# Mutating a minibinder at the surface of a folate-pathway kinase

Target, 2-amino-4-hydroxy-6-hydroxymethyldihydropteridine pyrophosphokinase from Gammaproteobacteria: MAVQGVEVWVGLGSNLDDPGRQLELALAVLQQLALGDSLQCSSFYLSKALLADSANEENGQQPDYVNAVAKFQISLAPHDLLQQLQAIETLQGRVRDETTVRWSPRTLDLDILLYADEQIDTATLTVPHPGIRLREFVLYPMYELSQSLVIPQLGELSRLVMRCPMRGMRLLNDDGRESDVENAS

Starting binder, 70 residues: EFSEEELEELAEEAYHIYRFFKRLGKKNPNFAKKFSKFPDYRDFVRFFLKEAFDAETISEVREKLFKFFR

Structure prediction before any mutation:
């Protein structure tokens, strides 16, 4: 029996505690939320923290980010999806107990990028996500999944991507084995 | 016309775009067909630099590349 859902797009990011693994764990949970086998995920992209270049010493100490985008069919309403994403973030990105950890660094960010063709603007949720317009670590993974996507309010994804430099972002594991072979001369 | 610093930026951008398009070709047969015109990185760089010849900005070259693969 096929259940009709809506297509949603979720951005994933992590820069702590083995970021690639954090994204993989989150994707496994998203796969369970997705209807059927509808989940598609982009490659993982690596961004240097120094790309945020600022006078703030903390930026110079930030670990590299790993980002990806997933799209899937879901039957949850937008705010129910948001609550599920926040629960995943809490479980993976924040450990709190009464005695030892008063804070934990966030190890995972999950954002709703698109929810079908809807425009949502509430106190807790803005869709299309405002970070889509100018961020290479959102735009390039989205383009990988759909070269023809038209985004409400923002227009053609292809036009957004072609105006956005990659700023040194690279595919994670793209040339790991190839690079090892070529450098072994 | 680009300065030496701008040419270095252009070369770095070309490398990253090449890797990105190569990955797209693994998932999109139509894109793979167009990408096959560049058997290796040198052919892609040559094409990229040719498009840069008449361009005034790196952004303009990037636009030309994406339009070629559209």
């Amino acid at each position: 029996m096929a259940v009709q859902g809506v297509e949603v797009w979720v951005g994933l990011g992590s820069n702590l505690d083995d970021p690639g693994r954090q994204l993989e764990l989150a994707l496994a949970v998203l796969q369970q939320l997705a209807l059927g086998d509808s989940l598609q995920c982009s490659s993982f992209y690596l961004s240097k923290a120094l790309l945020a270049d600022s006078a703030n010493e903390e930026n110079g100490q930030q670990p590299d980010y790993v980002n990806a985008v997933a799209k899937f069919q879901i039957s949850l309403a937008p705010h129910d999806l948001l609550q599920q994403l926040q629960a995943i973030e809490t479980l993976q990105g924040r450990v709190r107990d009464e005695t030892t950890v008063r804070w934990s660094p966030r190890t995972l960010d999950l954002d709703i990028l698109l929810y079908a063709d809807e425009q949502i603007d509430t106190a807790t949720l803005t869709v299309p996500h405002p970070g889509i317009r100018l961020r290479e670590f959102v735009l390039y993974p989205m383009y990988e999944l759909s070269q023809s996507l038209v985004i409400p309010q923002l227009g053609e994804l292809s036009r957004l991507v072609m105006r956005c430099p990659m700023r040194g972002m690279r595919l994670l594991n793209d040339d790991g084995r190839e690079s090892d072979v070529e450098n072994a001369s | 016309e680009f300065s030496e610093e701008e040419l270095e930026e252009l070369a770095e951008e070309a490398y990253h775009i090449y890797r990105f398009f190569k990955r797209l070709g693994k998932k999109n047969p139509n894109f793979a067909k167009k990408f096959s015109k560049f058997p290796d990185y040198r052919d892609f760089v040559r094409f990229f630099l040719k498009e840069a010849f008449d361009a005034e900005t790196i952004s303009e070259v990037r636009e030309k590349l994406f339009k070629f693969f559209r």

The site combines a helical stretch of the target carrying Y140, Y143 and E144, a second carrying V161, M162 and R163, and loop residues including S43, Y45, Q147, M166 and L171. The binder meets it mainly with helices 1 and 4. From helix 1, F20 and L24 lie against the tyrosine patch, while H16, R19 and R23 reach the loops. From helix 4, F66 touches Y140, Y143, V161 and M162, with R62, E63 and K67 also around M162.

Below, S43, Y45 and every residue numbered above 70 belong to the target, and the rest to the binder. All structures are computer models, and the effects on binding are predicted from them, not measured.

## 1. R70Q

R70Q leaves the modelled interaction about the same. The binder's terminal arginine has no steady partner, whereas glutamine hydrogen-bonds to target S158. A bond from a chain end, probably mobile and exposed to water, may be worth little. The starting sequence remains the working design.

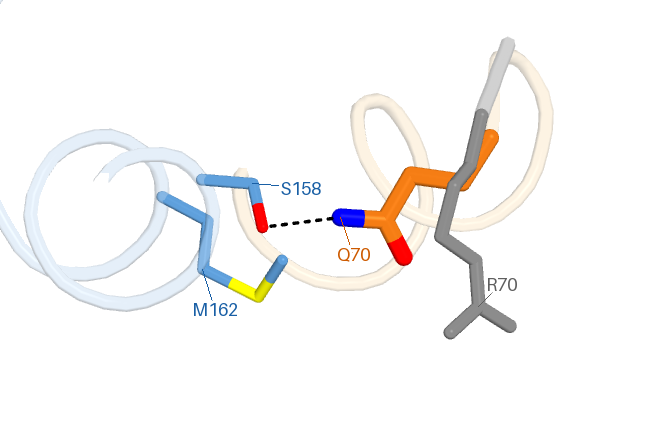
R70Q near target S158 and M162, with the old side chain gray, the new one orange and target residues blue. Each close-up shows one of several predicted models, with close polar atoms joined by dashes; the text goes by what most predictions agree on, which may be fewer bonds.

## 2. E63K

With E63K, the modelled interaction gets weaker. Both side chains pack on target M162 from helix 4, so the contacts do not explain the loss. The charge reversal may matter with target R163 nearby, but that is only an inference. E63 stays.

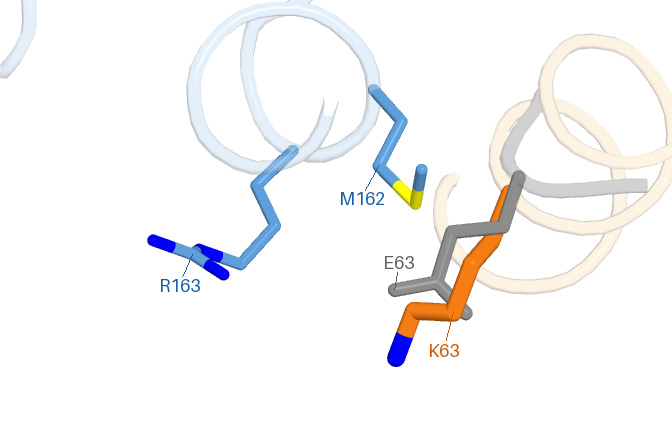
E63K beside target M162 and R163.

## 3. H16Q

H16Q is computed to be roughly neutral. In helix 1, histidine rests on target M166 and G168. Glutamine packs on M166 and R170 and hydrogen-bonds to the L171 backbone, as binder R19 now does too. The extra bonds bring no clear gain here, and the mutation is not kept.

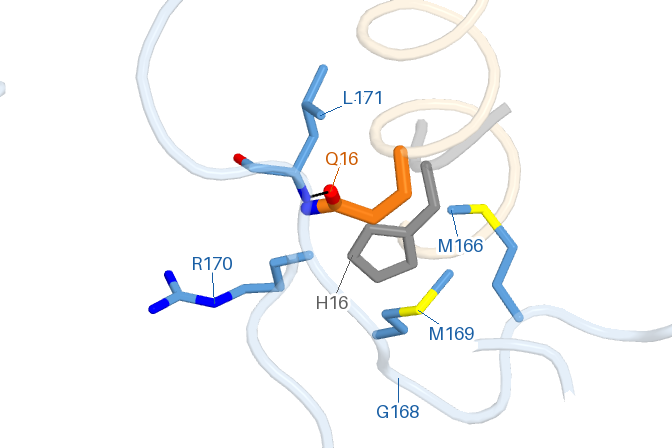
H16Q against the target loop at M166, R170 and L171.

## 4. L24I+I58L+F68Y

The combination L24I+I58L+F68Y is more likely to bind, by the model, and becomes the working design. Isoleucine keeps leucine's packing on target Y143 and E144 and adds Q147. Positions 58 and 68, in helix 4, have no steady target contact before or after.

Elsewhere, binder I17 gains M166, while R62 loses its bond to the R163 backbone and F66 loses touch with Y140. A better fit at 24 is plausible, but the three mutations arrive together and none can take the credit.

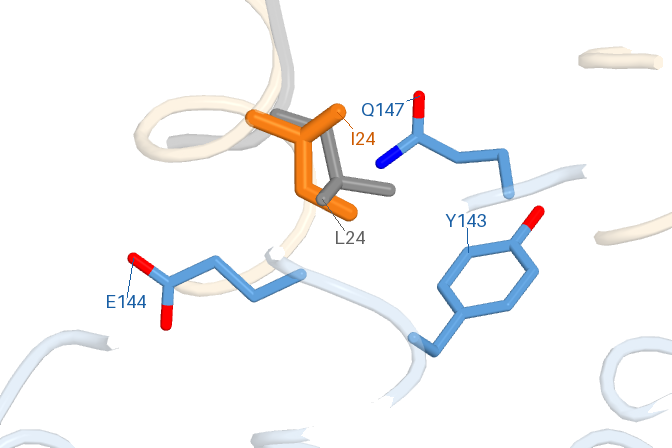
L24I against target Y143, E144 and Q147.

## 5. H16M

The modelled interaction hardly changes with H16M. Histidine in the working design packs on target M166 and R170, and methionine does the same. A flexible, nonpolar chain apparently covers this loop as well as the ring does, but no better, so H16 remains.

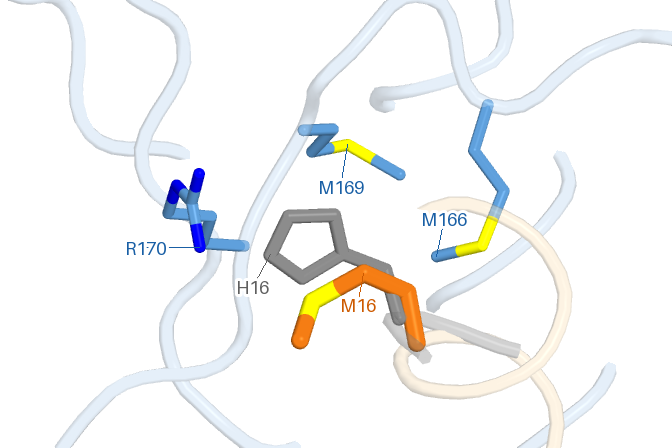
H16M beside target M166, M169 and R170.

## 6. F35L

F35L is computed to be favorable and is carried forward. Neither residue makes steady contact with the target from this position in helix 2, so the effect is probably indirect. Binder F31 now packs on Q147, R23 forms a salt bridge with E144, and R70 no longer sits near the like charge of R159. The smaller side chain may let the binder's helices settle differently against the site.

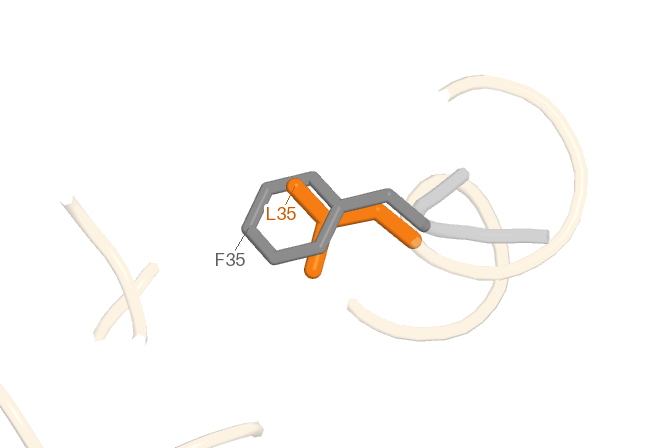
F35L, with no target residue close enough to be drawn.

## 7. I24S

After I24S, the modelled interaction gets much weaker. Isoleucine spans target Y143, E144 and Q147, but serine only grazes E144. The binder shifts, losing the contacts of H16 with R170 and I17 with M166, along with the R23–E144 salt bridge.

This single mutation suggests that nonpolar bulk at 24 seats much of helix 1, a job serine is too small and polar to do. I24 stays.

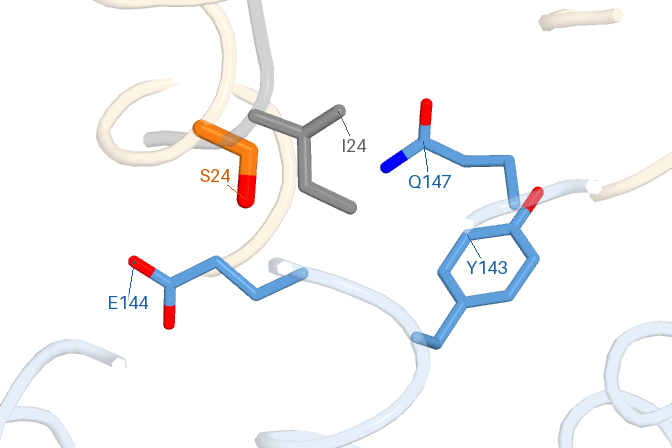
I24S facing target Y143, E144 and Q147.

## 8. E63K

On the current working design, E63K is computed to be about neutral and is not adopted. Lysine keeps the packing on target M162 and also lies against R163. Since the same mutation was unfavorable in design 2, any preference for glutamate seems to depend on the surrounding binder.

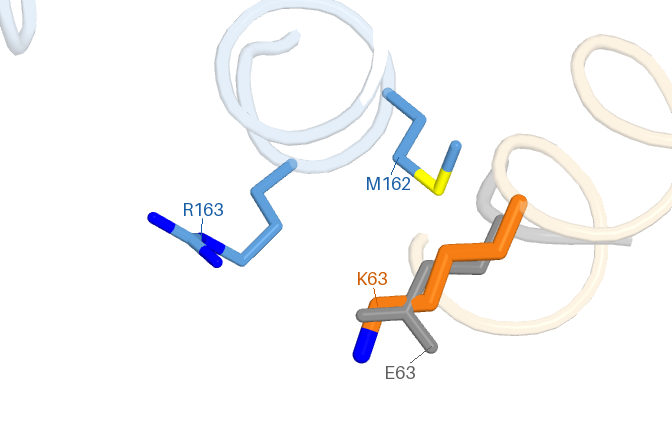
E63K alongside target M162 and R163.

## 9. R23H+I24K+R70Y

By the model, R23H+I24K+R70Y is far less likely to bind, and it is dropped. No reliable placement emerges, so the new contacts cannot be read. The mutations remove R23, which bonds to target S43 and pairs with E144, I24 with its packing around Y143, and R70, here paired with E156. A charge at 24 is a reasonable suspect after design 7, but the losses cannot be separated.

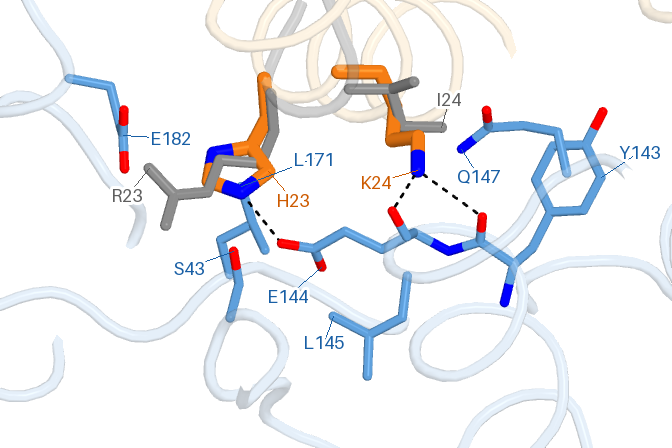
R23H+I24K, with target residues including S43, Y143, E144 and Q147.

## 10. H16Q

H16Q makes the modelled interaction stronger and joins the working design. Glutamine preserves histidine's packing on target M166 and R170 and adds a hydrogen bond to the L171 backbone. Binder R19 also bonds to that backbone and packs on L171.

A flexible amide suits a loop with accessible backbone groups, offering a bond that methionine's side chain cannot. Yet the same bonds formed without benefit in design 3, so their value probably depends on the mutations adopted since.

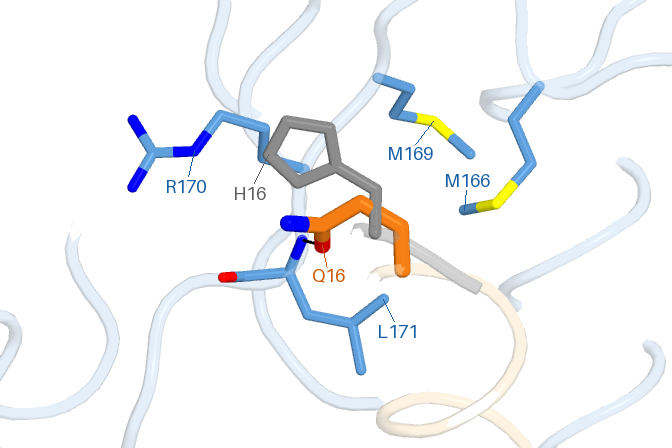
H16Q at the target loop containing M166, R170 and L171.

## 11. Q16S+I24Q+Y41S

Q16S+I24Q+Y41S is computed to be strongly unfavorable, and the model cannot place the binder with confidence. Serine is probably too short to reproduce Q16's contacts with target M166, R170 and L171, and glutamine puts a polar group where I24 meets Y143. Binder Y41, in helix 3, only brushes N183 but might support the fold. The cause is not isolated, and none of these mutations is kept.

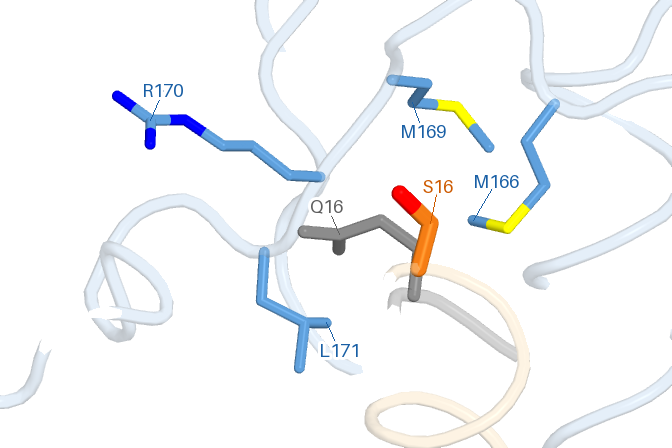
Q16S near target M166, R170 and L171.

## 12. S59E

With S59E, the modelled interaction holds about steady. Serine in helix 4 has no regular partner, while the longer glutamate packs on target R163. Meanwhile binder E13 loses a bond to the M166 backbone and F66 loses Y140, which may offset the gain. S59 is retained.

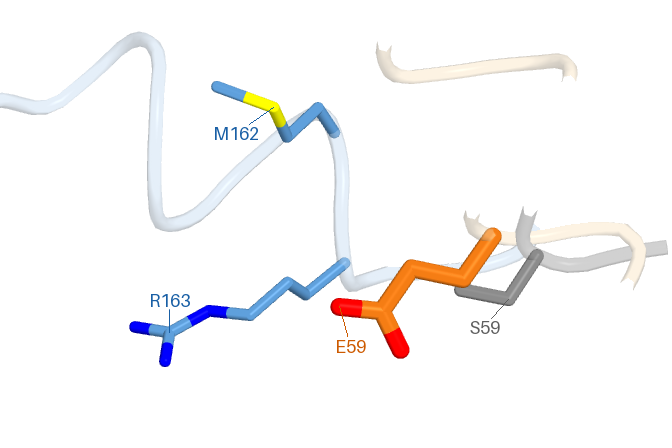
S59E near target M162 and R163.

## 13. E12K+R19L+F66S

The modelled interaction becomes far weaker with E12K+R19L+F66S, which is discarded. Position 12 loses only a glancing contact with target R170. Leucine at 19 gives up L171 and lies along S179, D180 and V181. Serine at 66 keeps M162 but loses Y140, Y143 and V161.

The binder moves, with Y15 reaching D180 and V181 while E63 and K67 leave M162. Removing the F66 ring from its hydrophobic patch is the likeliest cause, though it is not tested alone.

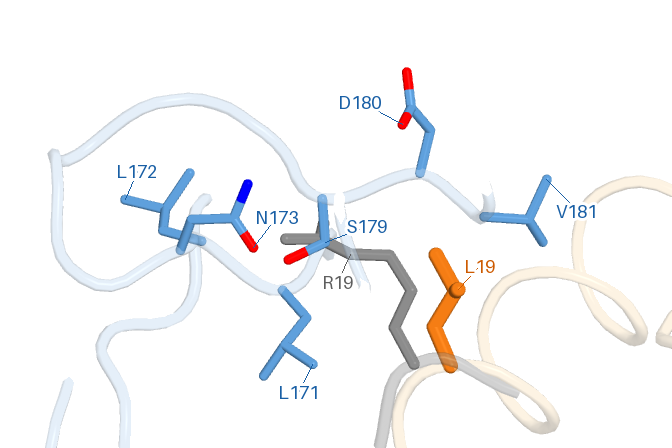
R19L near target L171, S179, D180 and V181.

## 14. R19I

R19I leaves the binder about as likely to bind, by the model. Isoleucine still packs on target L171 but lacks arginine's backbone bond and its contact with S179. Binder F20 gains L171 as F66 loses Y140. The arginine's bond thus looks dispensable when packing on L171 survives, though R19 stays in the working design.

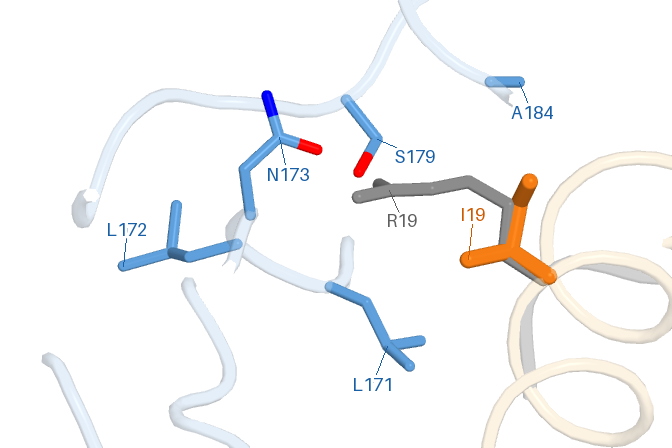
R19I beside target L171, L172 and S179.

## 15. A11K+E12I+R23W

A11K+E12I+R23W is computed to be highly unfavorable and is set aside. Position 11 goes from no steady contact to skimming target A184 and S185, and position 12 loses its light touch on R170. Tryptophan at 23 keeps contact with S43 and L171 and adds a bond to E144, but lacks arginine's bond to the L172 backbone.

Along helix 1, E13 loses its bond to M166, and Q16 loses both R170 and the L171 backbone. The bulky ring may lever the helix off this loop, although the other two mutations could contribute.

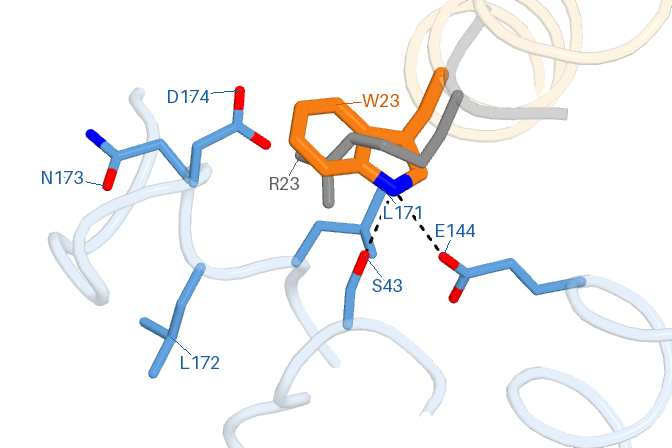
R23W among target S43, E144, L171 and L172.

## 16. K67N

K67N produces no real change in the modelled interaction and is not kept. Asparagine packs on target M162 as lysine does, and binder K22 gains a salt bridge with E178. This spot on helix 4 appears to need neither a long side chain nor a positive charge.

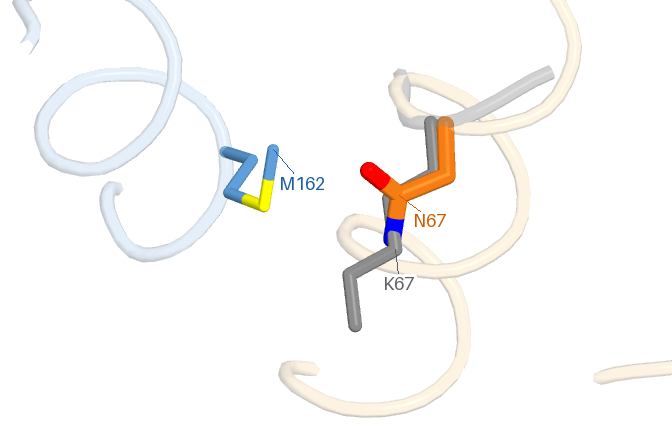
K67N next to target M162.

## The final design

The best design overall is number 10, carrying H16Q+L24I+F35L+I58L+F68Y. It is far more likely to bind than the start, by the model, and its interface is predicted with confidence.

Final binder: EFSEEELEELAEEAYQIYRFFKRIGKKNPNFAKKLSKFPDYRDFVRFFLKEAFDAETLSEVREKLFKYFR

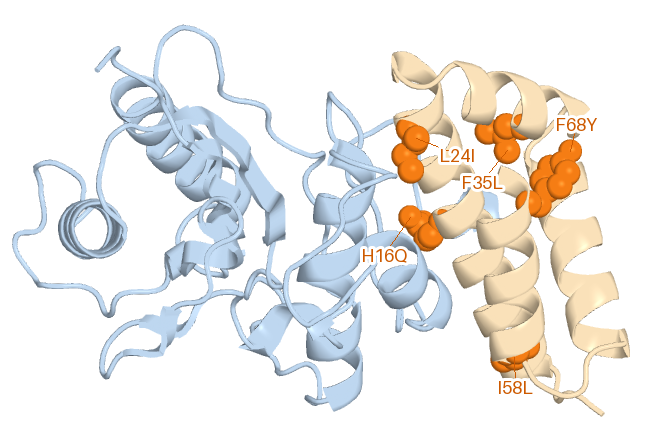
The final complex, with the target pale blue, the binder pale orange and side chains that differ from the start as orange spheres.

## What this target wants

The predictions favor a nonpolar center over target Y140, Y143 and V161, supplied by binder F20, I24 and F66, with F31 alongside at Y143 and Q147. The clearest evidence is for a bulky aliphatic residue at 24. The case for aromatic rings at 20 and 66 rests mainly on their contacts.

Around that center, the models favor polar side chains long enough to reach the target's loops: glutamine at 16 for the L171 backbone, given the earlier mutations, and arginine at 23 for S43 and L172, although it is never replaced alone. Position 19 accepts arginine or isoleucine against L171. Away from the interface, leucine at 35 is preferred to phenylalanine.

Changes at 59, 67 and 70 alone offer little predicted gain, and lysine at 63 is neutral at best. The predictions argue most directly against serine at 24, and more tentatively against other polar residues there, a small residue at 66 or an aromatic ring at 23.